Designing a minibinder against hypoxanthine-guanine phosphoribosyltransferase

The target is hypoxanthine-guanine phosphoribosyltransferase, a purine salvage enzyme, here from Betaproteobacteria. The site is a largely nonpolar stretch of helix, flanked by a tyrosine-bearing strand and several loops.

Target sequence: MFAQHRQRAKEILKKTELIHDTQAVQAAVSRVAAELNRRFDQPDETAFPLVLGVMGGAVIFTGQLLPQLTFPLEYDYIHVSRYGDDDKGGQLQWKVIPRQNVRDRTVIVLDDILDEGETLAEVKQRLLSMGARDVVLAVFADKQIDKKKAVEADVVGLTVPNKFVIGFGMDTHGYWRNLPEIRAVKSVG

Starting binder, 67 residues: HDDDDDERRRRAADAELEQELYALLDQLREQRAENPGPDGPAYDQMINAVQNMIQIIQQRMRQYDRR

In silico complex, binder last:
């Protein structure tokens, strides 16, 4: 049983190409931290940001980012999923909502990858409707797709091509979240 | 109480997430053992990040239990 999973995972890895090595990944996390610190670690800053991690693939990014932030913040996470007829048309459901009142707060949303942006656009719209003063979208990876996204990120760690990527929390069928690098699947699918 | 139902849903979601993070932690430890070379420290950093997130979730779940 588990030997089959191990072999399948290894076969998947053979069909990938390196996009960003370990050093590039670590630099990307530091770049996001530096930009957030630049924005929020200022002598005249009065905001007390609420940092919301979109849990799932962003867990490693979030866990490595938070210790590099140098301004006062409160952290929580959110968990969202889609119901619906297909993988792009479902209605967003909040499985875990923020415990804190977001009214009049600066909210920093952390996610692993911005693909088409539909989920983050809805998260941002919901936070604003709940009274957030400002919503800053910070993503580890921005995927270069051929169409206008539903939302753009305010802070980006690195870019990836329009391919299926794995590593650093991002998976294929549960495999390879545990790579310190970013790889793309070479096949057309 | 509607508040009690929300807390129950949050606790259940936290428990599910905790299980997923322990599984990820096991996967990271296996990869660390198979990669003793120059990427070893990167795996250690990822392991530490996941451990920290597990602690955050556990603290959150304890807050529900203290009611």
């Amino acid at each position: 049983m588990f030997a089959q999973h191990r072999q399948r995972a290894k076969e998947i890895l053979k069909k990938t190409e390196l996009i960003h090595d370990t050093q590039a990944v670590q630099a990307a996390v530091s770049r996001v931290a530096a930009e957030l610190n630049r924005r929020f670690d200022q002598p005249d800053e009065t905001a007390f940001p609420l940092v919301l991690g979109v849990m799932g693939g962003a867990v490693i990014f979030t866990g490595q980012l938070l210790p590099q932030l140098t301004f006062p913040l409160e952290y929580d996470y959110i968990h969202v999923s889609r119901y619906g007829d297909d993988d792009k048309g479902g209605q967003l459901q909040w499985k875990v909502i923020p415990r804190q009142n977001v009214r009049d707060r600066t909210v920093i949303v952390l996610d692993d990858i911005l693909d088409e942006g539909e989920t983050l656009a809805e998260v941002k719209q919901r936070l604003l409707s709940m009274g957030a003063r400002d919503v800053v979208l910070a993503v580890f990876a921005d995927k270069q797709i051929d169409k206008k996204k539903a939302v753009e990120a305010d802070v980006v760690g690195l870019t990836v091509p329009n391919k299926f990527v794995i590593g650093f929390g991002m998976d294929t069928h549960g495999y390879w979240r545990n790579l310190p690098e970013i790889r793309a699947v070479k096949s057309v699918g | 109480h509607d508040d009690d139902d929300d807390e129950r849903r949050r606790r259940a979601a936290d428990a599910e997430l905790e299980q997923e993070l322990y599984a990820l932690l096991d996967q990271l430890r296996e990869q660390r053992a198979e990669n003793p070379g120059p990427d070893g420290p990167a795996y250690d950093q990822m392991i530490n990040a996941v451990q920290n997130m597990i602690q955050i979730i556990q603290q959150r779940m304890r807050q529900y239990d203290r009611r």

The binder lays two helices across target V59, I60 and G63, reaching target Y75, Y77 and R99 on one side and target N178 and P180 on the other. All structures and effects here come from computational prediction, and none is measured. Each design makes its swaps in the best sequence so far, the incumbent, and they carry forward only if it ranks higher.

1. The first design combines D14F and A42L. On binder helix 1, D14 hydrogen-bonds to target Y77; on helix 2, A42 grazes target T22, Q26 and P180. The pair is predicted to be very damaging. No reliable complex emerges, so the cause is open: losing a polar bond and crowding a small residue's space are both plausible.

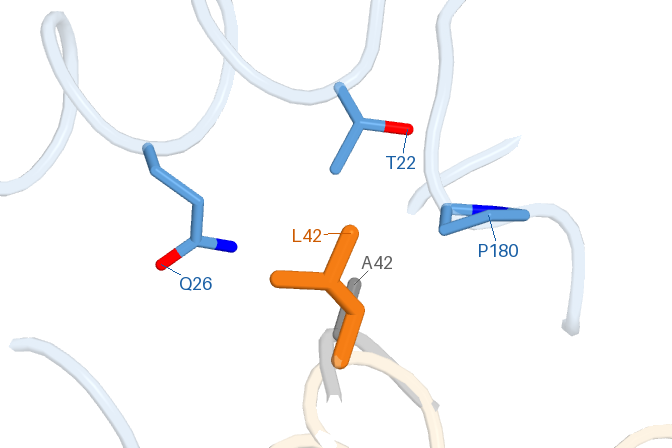
Binder swap A42L, with the old side chain gray, the new one orange, and target T22, Q26 and P180 blue. Dashes in these pictures mark polar contacts in a single prediction; the description keeps to bonds found in a majority of the models.

2. Next come L28H and R60Y. Binder L28 touches target N178, while R60, on helix 2, forms a salt bridge with target D76 and lies against Y77 and the similarly charged R99. The design ranks about level. H28 reaches target I60 as well as N178, and Y60 touches target R99 and bonds to the Y75 backbone. Relief from charge repulsion may offset the lost salt bridge.

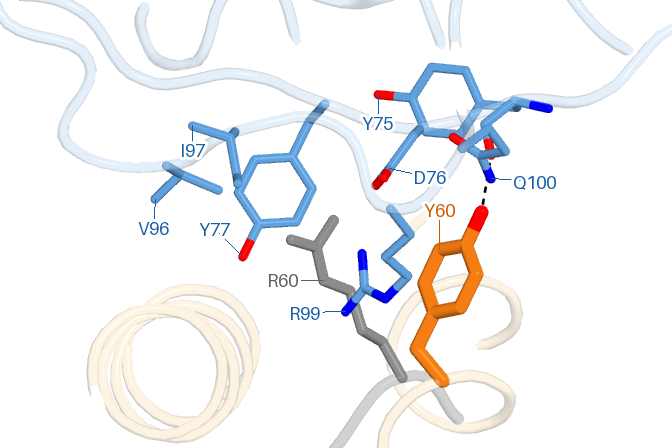
Binder swap R60Y beside target Y75, D76, Y77 and R99.

3. Q27L replaces a helix 1 residue with a backbone hydrogen bond to target N178, and M46K replaces a helix 2 methionine nestled among target I60, F168, L179 and P180. This is a far poorer predicted binder, with no dependable placement. Burying a charge in that nonpolar pocket is the likely cost, though Q27L may contribute.

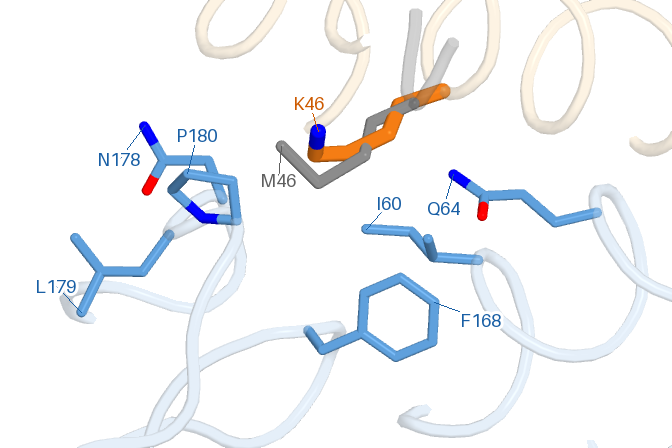
Binder swap M46K with target I60, F168, L179 and P180.

4. A15R changes a helix 1 position with no lasting target contact, and M53L changes a helix 2 residue resting on target M55, V59, T62, G63 and Y75. Together they are predicted to be harmless. R15 stays out of the interface, and L53 retains target V59 and Y75, which apparently gives enough hydrophobic cover.

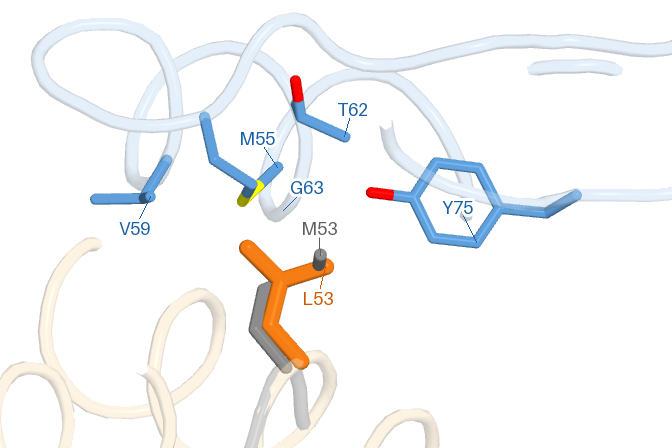
Binder swap M53L against target M55, V59, T62, G63 and Y75.

5. Both A13Y and E34M fall on helix 1, where A13 skims target K95 and V96 and E34 forms a salt bridge with target R6. Predicted binding hardly changes. Y13 settles against target K95 and V96, while M34 loses hold of the target. Either the gain and loss cancel, or neither peripheral contact matters much.

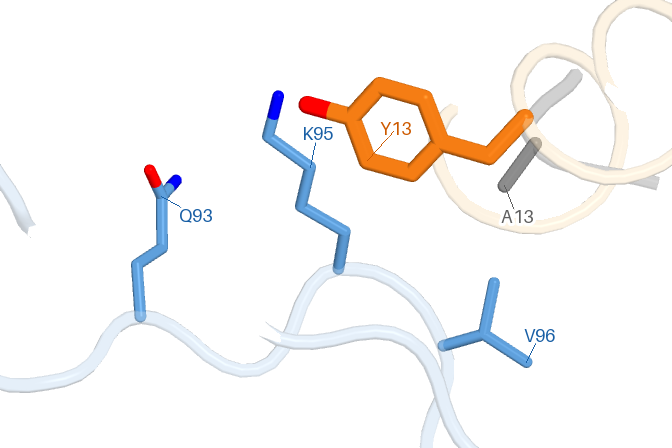
Binder swap A13Y near target Q93, K95 and V96.

6. This design carries R10Y and L17F, also on helix 1. R10 only brushes target I97 and R99, and L17 contacts target M55 and Y77. It is predicted to bind more tightly and becomes the incumbent. Y10 lies against target V96 and R99 and hydrogen-bonds to the I97 backbone, while F17 adds target V59 to the leucine's contacts. The rings probably cover the surface more fully, but their contributions cannot be separated.

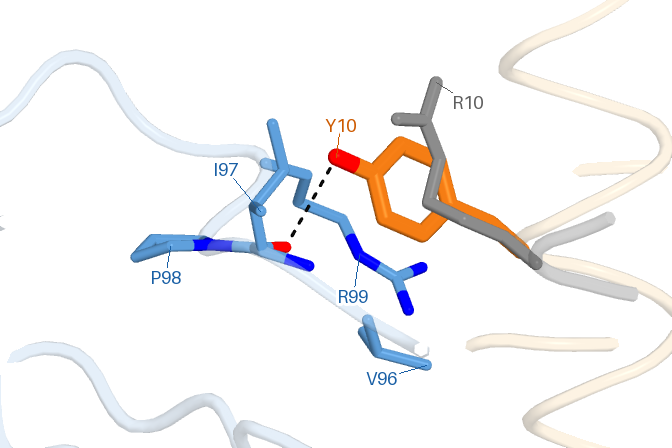
Binder swap R10Y alongside target V96, I97, P98 and R99.

7. L24M alters a helix 1 contact with target I60 and R177, and M46Y alters the residue in the pocket of target I60, F168, L179 and P180. The design ranks far lower. Y46 adds target Q64, N178 and a bond to the L179 backbone, but M24 loses target R177 and binder Q27 lets go of target N178. The larger, more polar ring may fit badly enough to unsettle its neighbors, although M24 could share the blame.

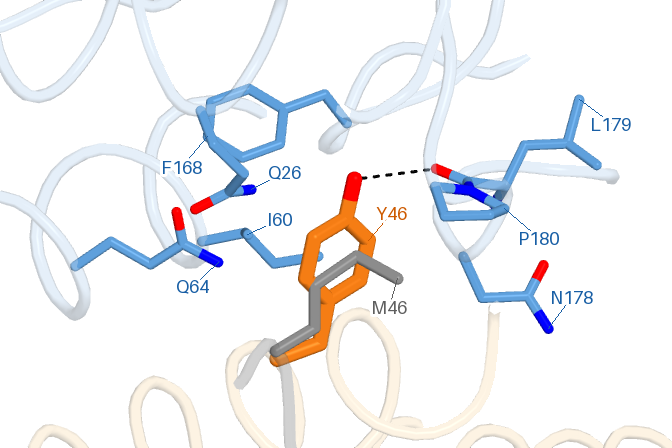
Binder swap M46Y among target I60, Q64, F168, N178, L179 and P180.

8. A49L and N52Q sit a turn apart on helix 2. A49 lies against target G63 and Q64, and N52 lightly touches target G63 and P67. The result is predicted to bind much more weakly. L49 keeps the alanine's partners and Q52 has no stable contact, while binder M46 loses target L179 and binder M53 loses target G63 and Y75. Glycine lets helices approach closely, so a leucine facing it probably wedges them apart.

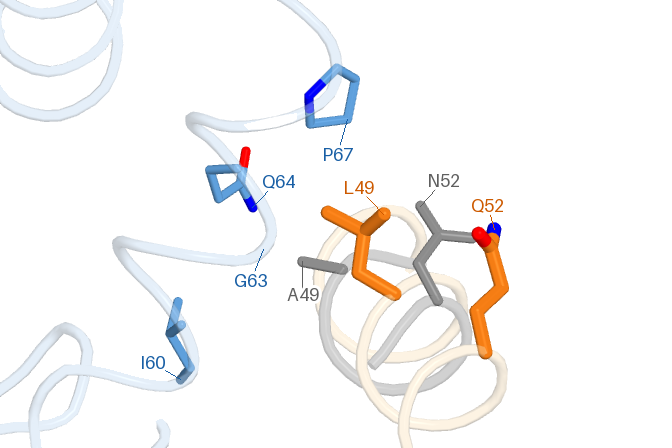
Binder swaps A49L and N52Q opposite target I60, G63, Q64 and P67.

9. Now D14N is paired with M46R. In the incumbent, D14 hydrogen-bonds to target Y77 and forms a salt bridge with R99, and binder M46 occupies its nonpolar pocket. The swaps are predicted to be severely harmful, and no trustworthy arrangement is found. As with lysine, a buried charge is the natural suspect, but neutralizing D14 may also hurt.

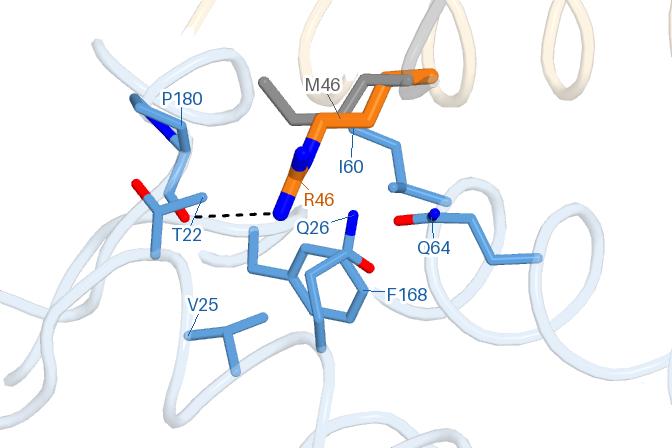
Binder swap M46R with target I60, Q64, F168 and P180.

10. Here the swaps are Q27S and D39Y. Q27 contacts target N178, and D39, early in helix 2, hydrogen-bonds to target T22 near the like-charged E181. They are predicted to be tolerated, with no gain. S27 keeps the backbone bond to target N178, while Y39 trades target T22 for contact with P180 and a bond to E181. It looks like an even exchange.

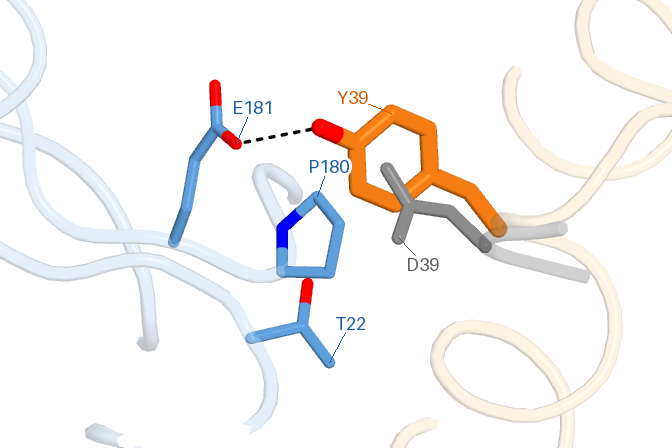
Binder swap D39Y near target T22, P180 and E181.

11. D14E lengthens the acid that engages target Y77 and R99, and Q31R replaces a helix 1 contact with target N178. The ranking is essentially unchanged. E14 preserves a hydrogen bond and the salt bridge, and R31 adds target W176, though binder F17 slips off target Y77. Keeping the carboxylate may be why this change at position 14 is accommodated.

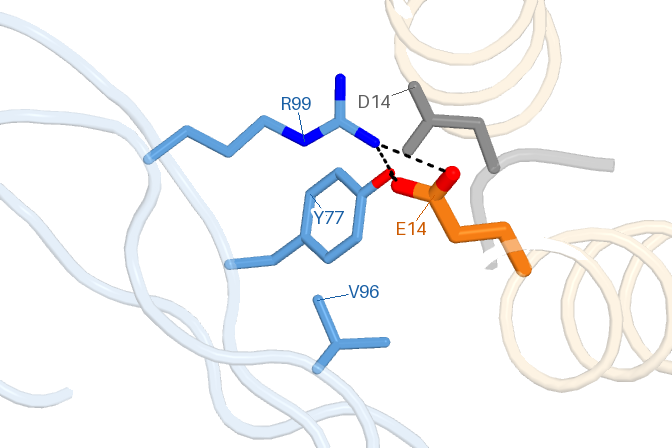
Binder swap D14E beside target Y77, V96 and R99.

12. E30L and R60A each replace a salt-bridging residue: E30 on helix 1 pairs with target R6, and R60 with target D76, next to R99. The design is about as good a predicted binder as the incumbent. L30 makes no lasting contact, and A60 scarcely reaches target R99. These bridges seem to bring little net benefit, as is common where water competes for the charges.

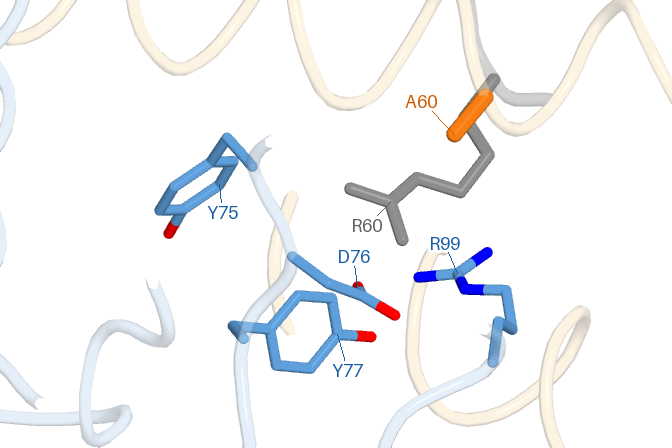
Binder swap R60A with target Y75, D76, Y77 and R99.

13. L28V shortens the residue touching target N178, and R60Q replaces the arginine by target D76 and R99. This design ranks higher and becomes the incumbent. V28 still touches target N178, and Q60 makes only glancing contacts. Elsewhere, binder L24 gains target V59 and binder N52 bonds to the target G63 backbone, suggesting better seating. Removing repulsion from target R99 is not a full explanation, because the designs with Y60 and A60 do that without improving.

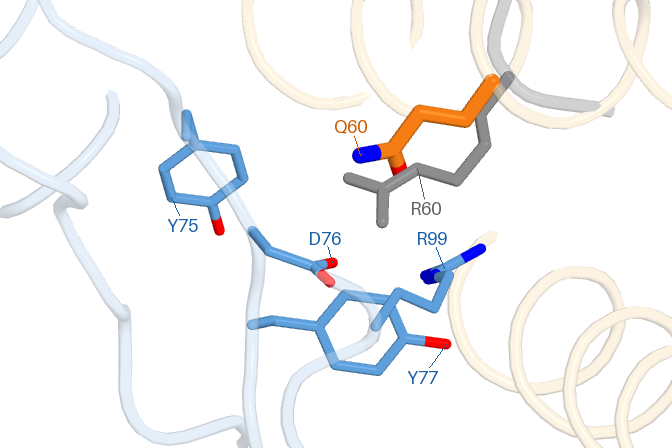
Binder swap R60Q with target Y75, D76, Y77 and R99.

14. Q31A trims a side chain contacting target N178, and M53L changes the one now resting on target V59, T62, G63 and Y75. The combination is predicted to be neutral. Both new residues keep those partners, although binder N52 loses its bond to target G63. That bond therefore seems dispensable, as does a long side chain at position 31.

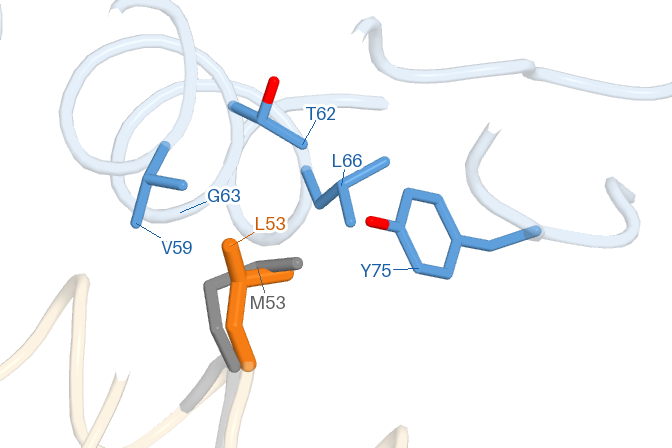
Binder swap M53L against target V59, T62, G63, L66 and Y75.

15. M53L returns at the same nonpolar patch, this time with A13Q, where the alanine has a backbone hydrogen bond to target Y77. Predicted binding stays about the same. Q13 keeps that bond and reaches target V96, while binder Y10 loses target V96 and I97, possibly canceling the gain. L53 again holds the methionine's contacts.

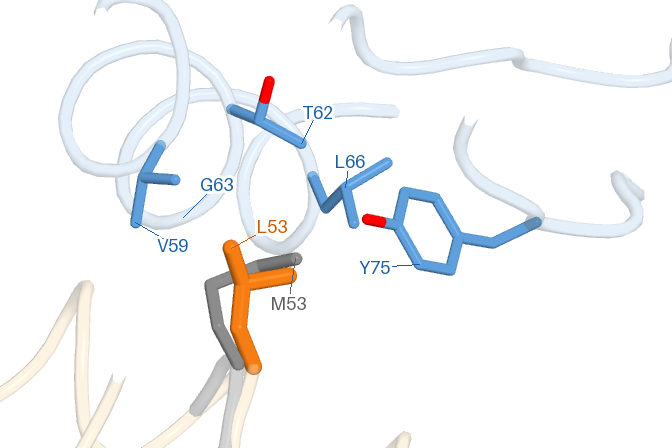
Binder swap M53L facing target V59, T62, G63, L66 and Y75.

16. A49L enlarges the residue against target I60, G63 and Q64, while M53S shrinks its neighbor over target V59, T62, G63 and Y75. The design is a much poorer predicted binder, without a credible bound structure. Crowding at position 49 probably recurs, and serine would offer little hydrophobic cover, but neither swap is tested alone.

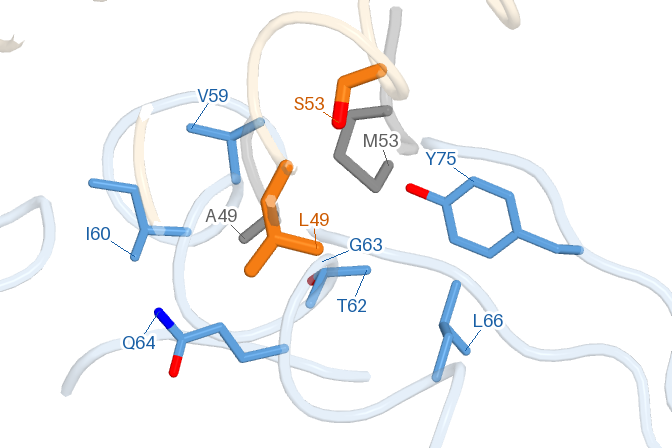
Binder swaps A49L and M53S opposite target V59, I60, G63, Q64 and Y75.

The best overall is design 13, which carries R10Y, L17F, L28V and R60Q. It ranks higher than the start, and its interface is predicted with confidence.

Final sequence: HDDDDDERRYRAADAEFEQELYALLDQVREQRAENPGPDGPAYDQMINAVQNMIQIIQQQMRQYDRR

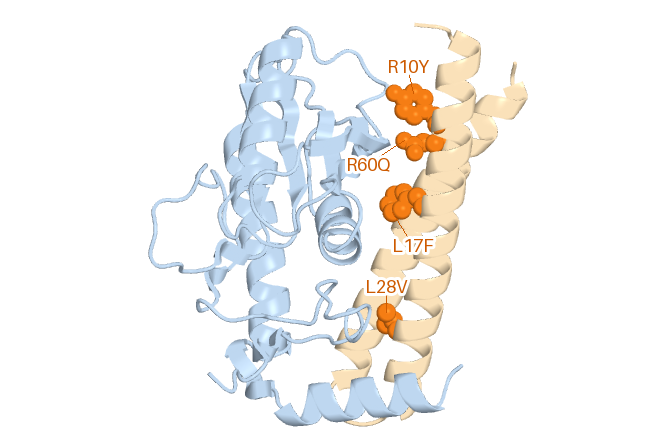
The whole final complex, with the target pale blue, the binder pale orange, and side chains that differ from the start as orange spheres.

The predictions favor a closely fitted nonpolar center. On binder helix 2, that means methionine at 46 in the pocket of target I60, F168, L179 and P180, a small alanine at 49 facing target G63, and methionine or leucine at 53 over target V59 and Y75. On helix 1, they favor the aromatic pair Y10 and F17, with an acid at 14 for target Y77 and R99. Binder V28 and Q60 are also favored as a pair.

Binder positions 13, 27, 30, 31, 34 and 39 accept some variety, and individual salt bridges to target R6 or D76 appear optional. The predictions argue against a positive charge or a bulky ring at 46, extra bulk at 49, a small polar residue at 53, and losing the acid at 14. All these warnings come from paired swaps, and those for positions 46 and 49 have the best support.